Designing a minibinder for an Rrf2 family transcriptional regulator

The target is an Rrf2 family transcriptional regulator from Pseudomonadota: MRLTTFTDYTFRVLIYLGLHPDTLATVGELADCYDISRNHLTKVVHYLGQNGYIETLRGKGGGIKLALKPEVIQIGVLVRDTEKNSLLVECFSMEQCHCKIVPACRLTGILLEAQQAFFQVLDRYTLNDLIQDRTKLEALLTIKS

The starting binder is: GRERLRLYFRLFQYYSDAARILARAAARLGRKDDEEVARLFEEARRFRRLADEAMDKFIRLLQ

The two are predicted to dock like this:
Amino acid sequence: MRLTTFTDYTFRVLIYLGLHPDTLATVGELADCYDISRNHLTKVVHYLGQNGYIETLRGKGGGIKLALKPEVIQIGVLVRDTEKNSLLVECFSMEQCHCKIVPACRLTGILLEAQQAFFQVLDRYTLNDLIQDRTKLEALLTIKS
Amino acid sequence: GRERLRLYFRLFQYYSDAARILARAAARLGRKDDEEVARLFEEARRFRRLADEAMDKFIRLLQ
């Protein structure tokens, strides 16, 4: 199973900001830290700002920071939102379930069960769980650059 | 039957939509009121549990 690049970069931004909750970060800092294009990060930052996860301050000396405590940022909520166009449930139609092919309904049921298990695992975790080892994560992010 | 399949899928959609809406509302309030943010996220979790229960029943009827 493969998550999109957008989802991956969303979490990279949130982890970086969670490790530095009291300072503003720039898109340039994030791009340099992760070796990611500024264009991709601009889209992620826009999404996070629109949905209330980060504050964006415009102008010189501006930047971004986390707008929520890491312990309330649920992993499952984010992945459901950033992967919404890829989810089996979003593409599922009751007409397919009512359709003429019983084996397709059984396969669909199995796949829905697998997807539900995937999100039930993610629903047990928050951003706080991803940043618990701050010393190790900060060293890795510093070394990457 | 099919009527029960429709019911459980509709309940899943309803509860899943409610959970998503409440979580988004909580996130958008996050700079303003920590207690209300926590309350809305908890309510979103409650609707997520109801959605999961409805999906469990739906899946069992497909088997």
């Amino acid at each position: 199973m493969r998550l999109t690049t957008f989802t991956d970069y969303t979490f990279r931004v949130l982890i970086y900001l969670g490790l530095h909750p009291d300072t503003l970060a720039t898109v340039g800092e994030l791009a340099d830290c992760y070796d990611i294009s500024r264009n991709h990060l601009t889209k992620v930052v826009h999404y996070l700002g629109q949905n209330g996860y980060i504050e964006t301050l415009r102008g010189k000396g501006g930047g971004i920071k986390l707008a929520l405590k890491p312990e309330v940022i649920q992993i499952g909520v984010l992945v459901r939102d950033t992967e919404k166009n890829s989810l089996l449930v979003e593409c599922f139609s009751m007409e397919q379930c009512h359709c003429k092919i019983v084996p397709a309904c059984r396969l669909t049921g199995i796949l829905l069960e697998a997807q539900q298990a995937f999100f039930q695992v993610l629903d047990r975790y928050t951003l706080n769980d991803l940043i618990q080892d701050r010393t190790k994560l900060e060293a890795l992010l510093t070394i990457k650059s | 039957g099919r009527e029960r399949l429709r019911l459980y899928f509709r309940l899943f959609q309803y509860y899943s939509d409610a959970a998503r809406i409440l979580a988004r509302a909580a996130a958008r309030l996050g700079r303003k009121d920590d207690e209300e943010v926590a309350r809305l996220f908890e309510e979103a979790r409650r609707f997520r549990r109801l959605a999961d229960e409805a999906m469990d029943k739906f899946i069992r009827l497909l088997q």

The structures here are modeled, so every effect on binding is a prediction, not a measurement.

What does R2K, near the start of the binder's first helix, do to binding?

Prediction: The effect is neutral. Arg2 only grazes the target's His98, and lysine finds no lasting partner, so there seems little to lose. The starting design remains the current lead.

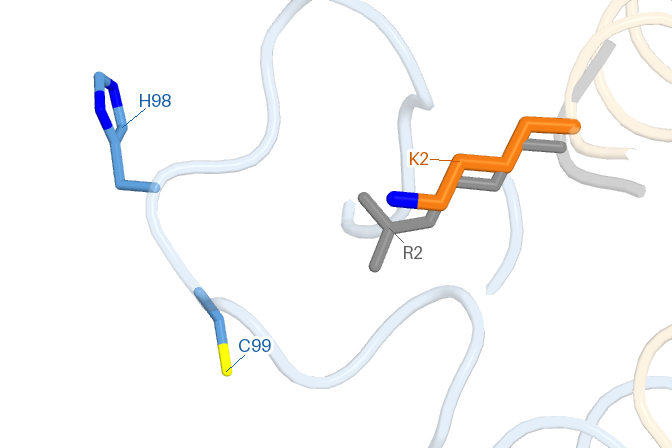
R2K near the target's His98 and Cys99, with the old side chain gray, the new one orange and target residues blue. Throughout, dashed lines are the polar contacts of just the one model drawn; the text counts only contacts that most of the models share.

What if F12Y in the first helix is combined with R45E and F58K in the second?

Prediction: The trio weakens binding in silico and is dropped. Position 12 loses its packing on the target's Val89, and position 45 its hydrogen bond to Gln74. Phe58 rests against the target's Phe92, Met94 and Leu112, which lysine hardly reaches. A charge probably suits that oily patch poorly, but any of the three changes could contribute.

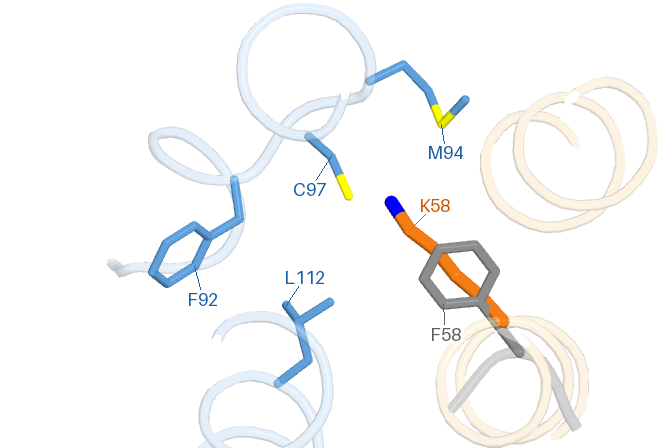
F58K with the target's Phe92, Met94, Cys97 and Leu112.

Binder position 48 lies in the second helix. How does R48Y fare?

Prediction: It underperforms in silico and is discarded. Arg48 packs on the target's Arg80 despite their like charges. Tyrosine removes that pairing and also reaches Val77, while the binder's Leu62 loses the target's Gly109. Perhaps the rigid ring shifts the helix; the local contacts alone do not explain the result.

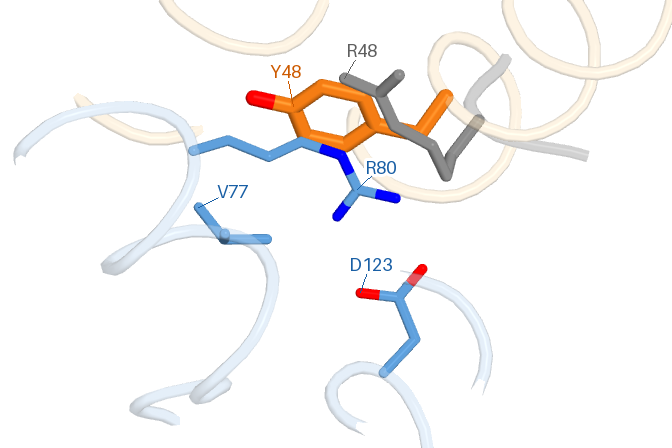
R48Y beside the target's Val77, Arg80 and Asp123.

Does reversing a charge in the first helix, with R6E, matter?

Prediction: Modeled binding holds steady, and Arg6 stays. Both side chains pack on the target's Met94, which the binder's Leu5 now touches too. The contact probably depends more on the carbon stem than on the charged tip.

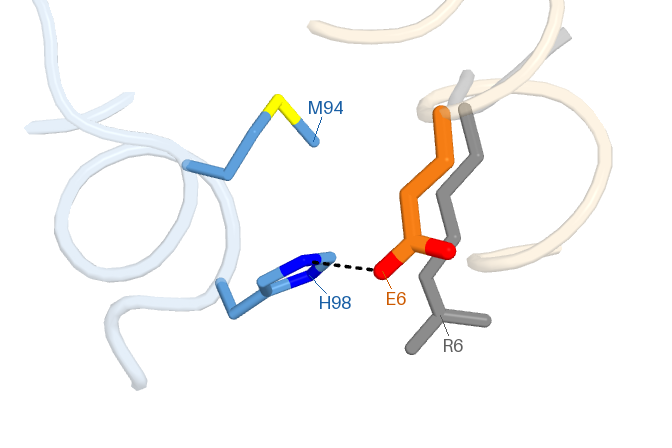
R6E with the target's Met94 and His98.

Further along that helix, what follows from R24N?

Prediction: The variant performs like the current lead, which stands. Arg24 hydrogen-bonds to the target's Asn51, whereas the shorter asparagine just brushes it. A backbone hydrogen bond between the binder's Asp52 and the target's Gln116 also goes. Neither bond appears essential.

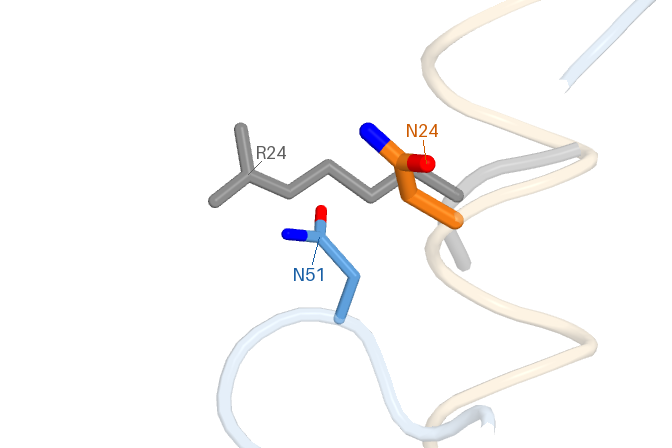
R24N next to the target's Asn51.

And the same swap in the second helix, R45N?

Prediction: Again the effect is neutral, and the change is not kept. Asparagine gives up arginine's packing on the target's Gln74 but preserves the hydrogen bond, suggesting that an uncharged amide can serve here.

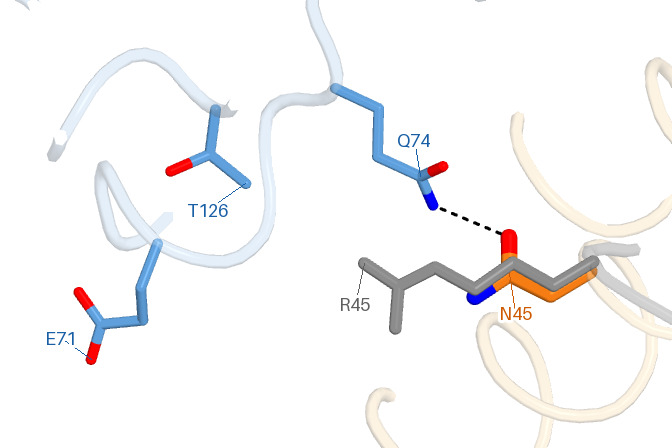
R45N with the target's Glu71, Gln74 and Thr126.

What happens when A23N puts a polar side chain in the first helix?

Prediction: This step is predicted to strengthen binding, giving a new current lead. Alanine and asparagine both pack on the target's Val77. The binder's Ala27 gains contact with the target's Gly52, but it also does so in earlier variants that bring no benefit. The contacts leave this gain unexplained.

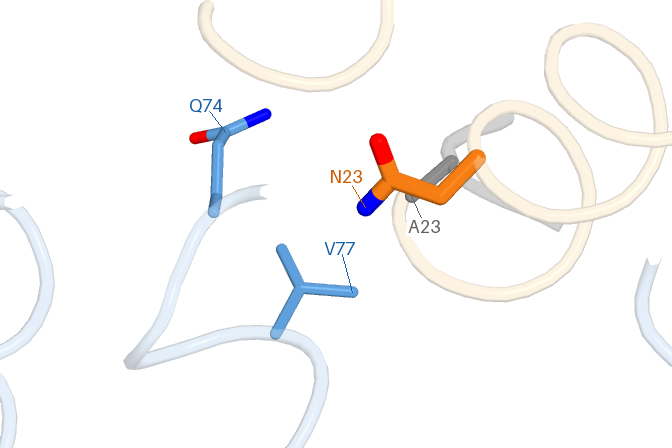
A23N near the target's Gln74 and Val77.

How does the binder respond to R2E, L5F and F12K, all in the first helix?

Prediction: It is expected to bind far more weakly, and the set is rejected. The model cannot place the variant reliably, so its contacts are unknown. In the current lead, Arg2 and Leu5 do little, while Phe12 packs on the target's Val89. Putting a charge there is a plausible cause, though it is not tested alone.

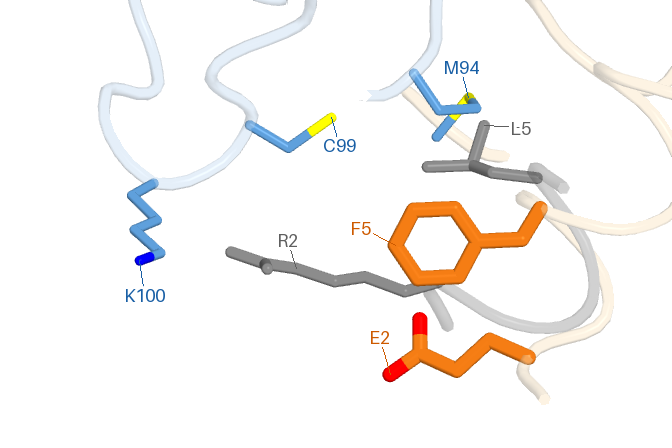
L5F and R2E, laid onto the earlier design's pose, near the target's Met94, Cys99 and Lys100.

What about F41W and M55Q in the second helix, with Q63M at the binder's tail?

Prediction: The predicted effect is negative, so none is retained. Tryptophan extends position 41's packing from the target's Val72 to Gln74, Gln55 trades packing on Gln116 for a hydrogen bond, and Met63 settles on Gly109. Elsewhere, the binder's Phe12, Arg28 and Asp56 lose their contacts with the target's Val89, Gln50 and Gln116, respectively. Local gains may come at the expense of the overall fit.

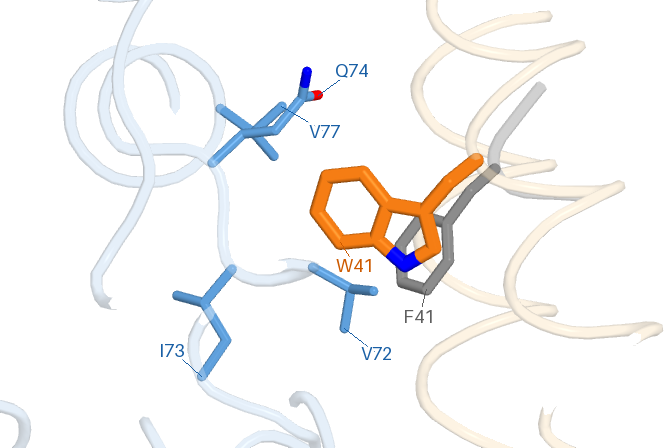
F41W with the target's Val72, Ile73, Gln74 and Val77.

Where do L5A and F9Y in the first helix, plus R48K in the second, take the design?

Prediction: They are predicted to weaken binding greatly and are abandoned. No dependable bound arrangement emerges. Beforehand, Leu5 has no stable partner, Phe9 packs on the target's Phe92, and Arg48 lies against Arg80. An added hydroxyl or a lost guanidinium group might upset that packing, but the effects cannot be separated.

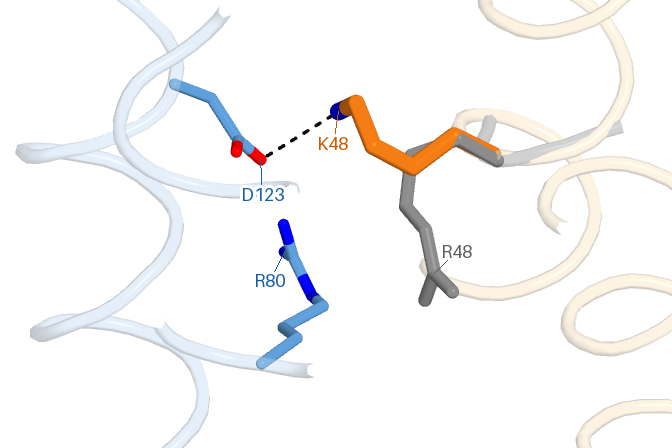
R48K beside the target's Arg80 and Asp123.

What does R6E do now that the binder carries Asn23?

Prediction: It makes no appreciable difference in silico and is left out. Either residue now only skims the target's Met94. A new hydrogen bond from the binder's Gln63 to the target's Glu113 brings no evident benefit.

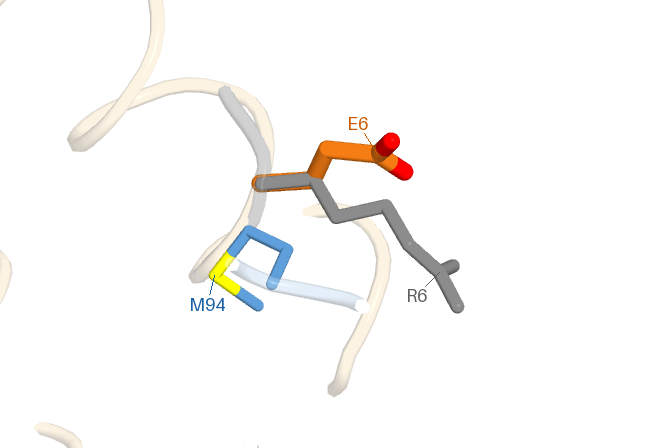
R6E near the target's Met94.

At the end of the second helix, how does L62V compare?

Prediction: The two designs come out level, and Leu62 stays. Valine keeps leucine's packing on the target's Gly109 and adds Cys105. Either hydrophobic side chain seems able to cover this spot.

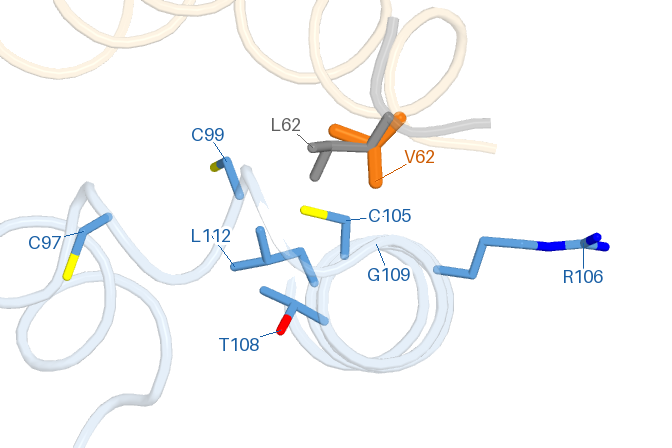
L62V with the target's Cys105, Thr108, Gly109 and neighboring residues.

What comes of A27R, a much longer side chain in the first helix?

Prediction: The variant is predicted to bind more tightly and becomes the current lead. Alanine touches only the target's Gly52. Arginine packs on Gly52, Tyr53 and Leu68, hydrogen-bonds to Tyr53 and the Asn51 backbone, and forms a salt bridge with Asp81. Its long stem and positive tip appear to match a site that is both hydrophobic and polar.

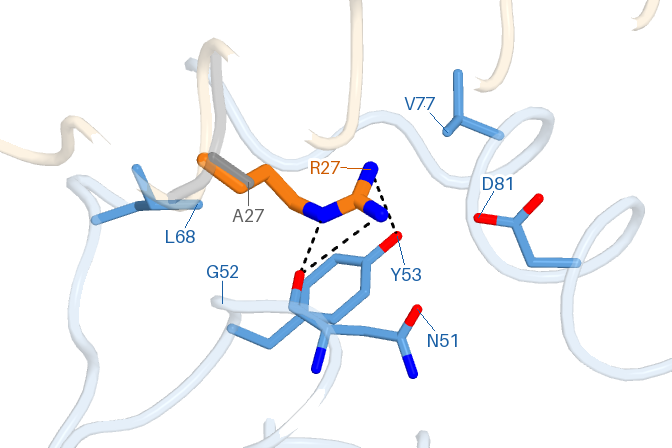
A27R among the target's Asn51, Gly52, Tyr53, Leu68 and Asp81.

Back at the start of that helix, what is the effect of R2V?

Prediction: Computed binding is essentially unchanged, so the current lead stands. Arg2 now hydrogen-bonds to the target's His98, and valine has no persistent contact. As with lysine, losing this arginine seems to cost little.

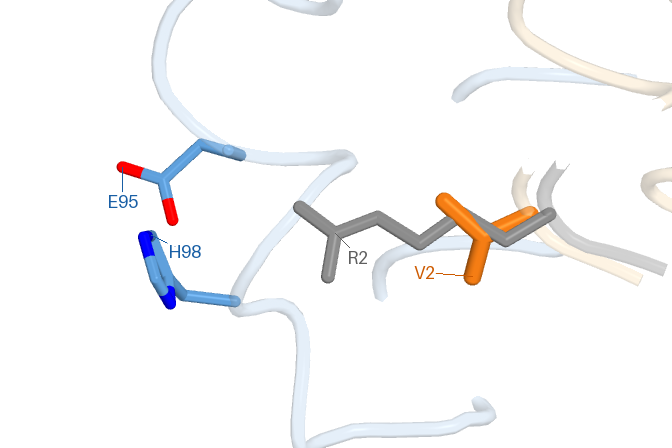
R2V near the target's Glu95 and His98.

Does D56S, in the second helix, shift the balance?

Prediction: The effect is neutral, and the change is not adopted at this step. Serine hydrogen-bonds to the target's Gln116 as aspartate does, although the binder's Met55 slips off that residue. The negative charge looks dispensable.

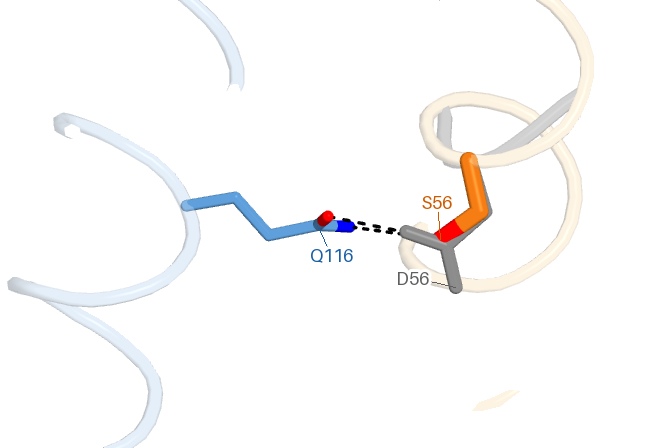
D56S with the target's Gln116.

Suppose D56S is joined by F41V in the same helix and Q63L at the tail. What then?

Prediction: The combination outperforms in silico, and all three changes enter the current lead. Val41 retains only a faint touch on the target's Val72, where phenylalanine packs, and Ser56 keeps the bond to Gln116. Gln63 makes only glancing contacts, whereas Leu63 packs on the target's Gly109 and Ile110. The binder's Asn23 also gains a hydrogen bond to the target's Gln74. Since D56S alone is neutral, hydrophobic packing at the tail or reduced bulk at 41 may help, but neither is isolated.

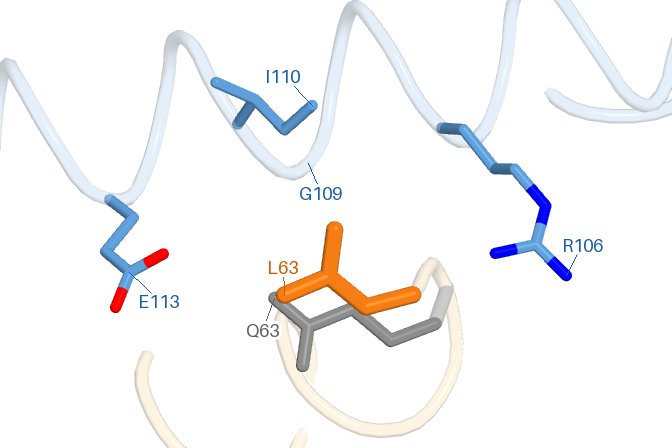
Q63L with the target's Arg106, Gly109, Ile110 and Glu113.

What does lengthening an acid with D34E, early in the second helix, achieve?

Prediction: Modeled binding stays about the same, and Asp34 remains. Both acids form a salt bridge with the target's Lys69, though the binder's Arg31 loses its contacts with the target's Leu68 and Lys69. The bridge apparently tolerates either length.

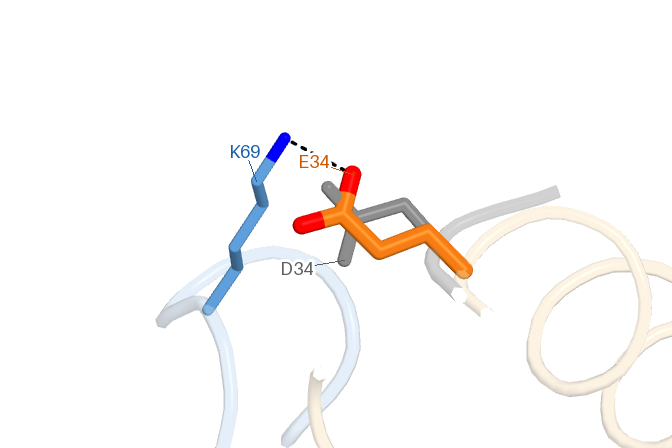
D34E beside the target's Lys69.

How do Q13T and R27W in the first helix fare together with R48Q in the second?

Prediction: They are predicted to weaken binding and are set aside. Position 13 has no steady partner either way, and Gln48 still packs on the target's Arg80. Trp27 packs on the target's Tyr53, Leu68 and Val72 but forfeits arginine's hydrogen bonds and its salt bridge to Asp81. The binder's Asn23 also loses its bond to the target's Gln74. These polar losses are the likeliest explanation, though the changes are not separated.

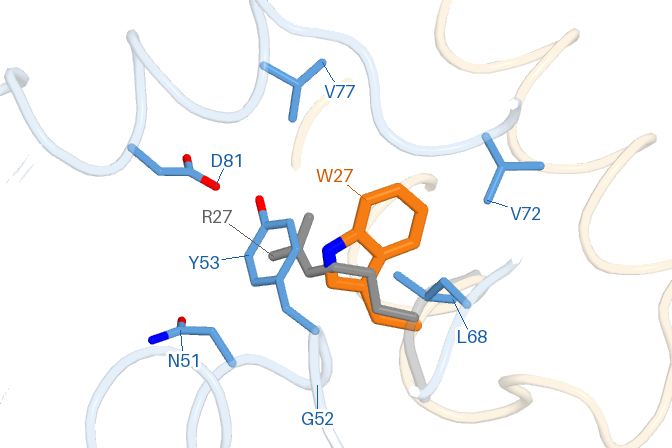
R27W among the target's Asn51, Tyr53, Leu68, Val72 and Asp81.

The best design carries A23N, A27R, F41V, D56S and Q63L, and is predicted to bind far more tightly than the start, with a confidently modeled interface: GRERLRLYFRLFQYYSDAARILNRAARRLGRKDDEEVARLVEEARRFRRLADEAMSKFIRLLL

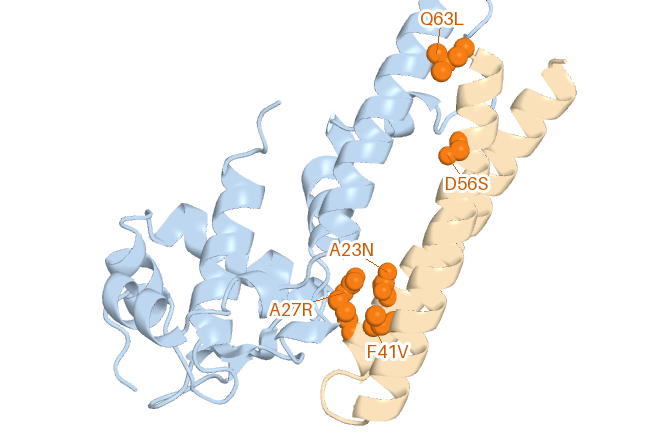
The final complex, with the target pale blue, the binder pale orange and side chains that differ from the start as orange spheres.

So what does this target want? The predictions favor arginine at binder position 27, reaching the target's Asn51, Tyr53 and Asp81, and asparagine at 23, against Gln74 and Val77. Each helps as a single change. They also favor an acid at 34 for the target's Lys69, and hydrogen-bonding side chains at 45 and 56, near Gln74 and Gln116.

Hydrophobic packing carries much of the remaining modeled interface. Binder Phe9 and Phe12 meet the target's Phe92 and Val89; Met55, Phe58 and Ile59 gather on Leu112; and Leu62 and Leu63 cover the area around Gly109. Valine serves at 41, while positions 2, 6 and 24 tolerate the substitutions tried singly.

The predictions argue against tyrosine at 48, where arginine is retained despite the nearby like charge. More tentatively, because these changes come only in groups, they discourage tryptophan at 27 or 41 and polar or charged replacements for the phenylalanines at 9, 12 and 58.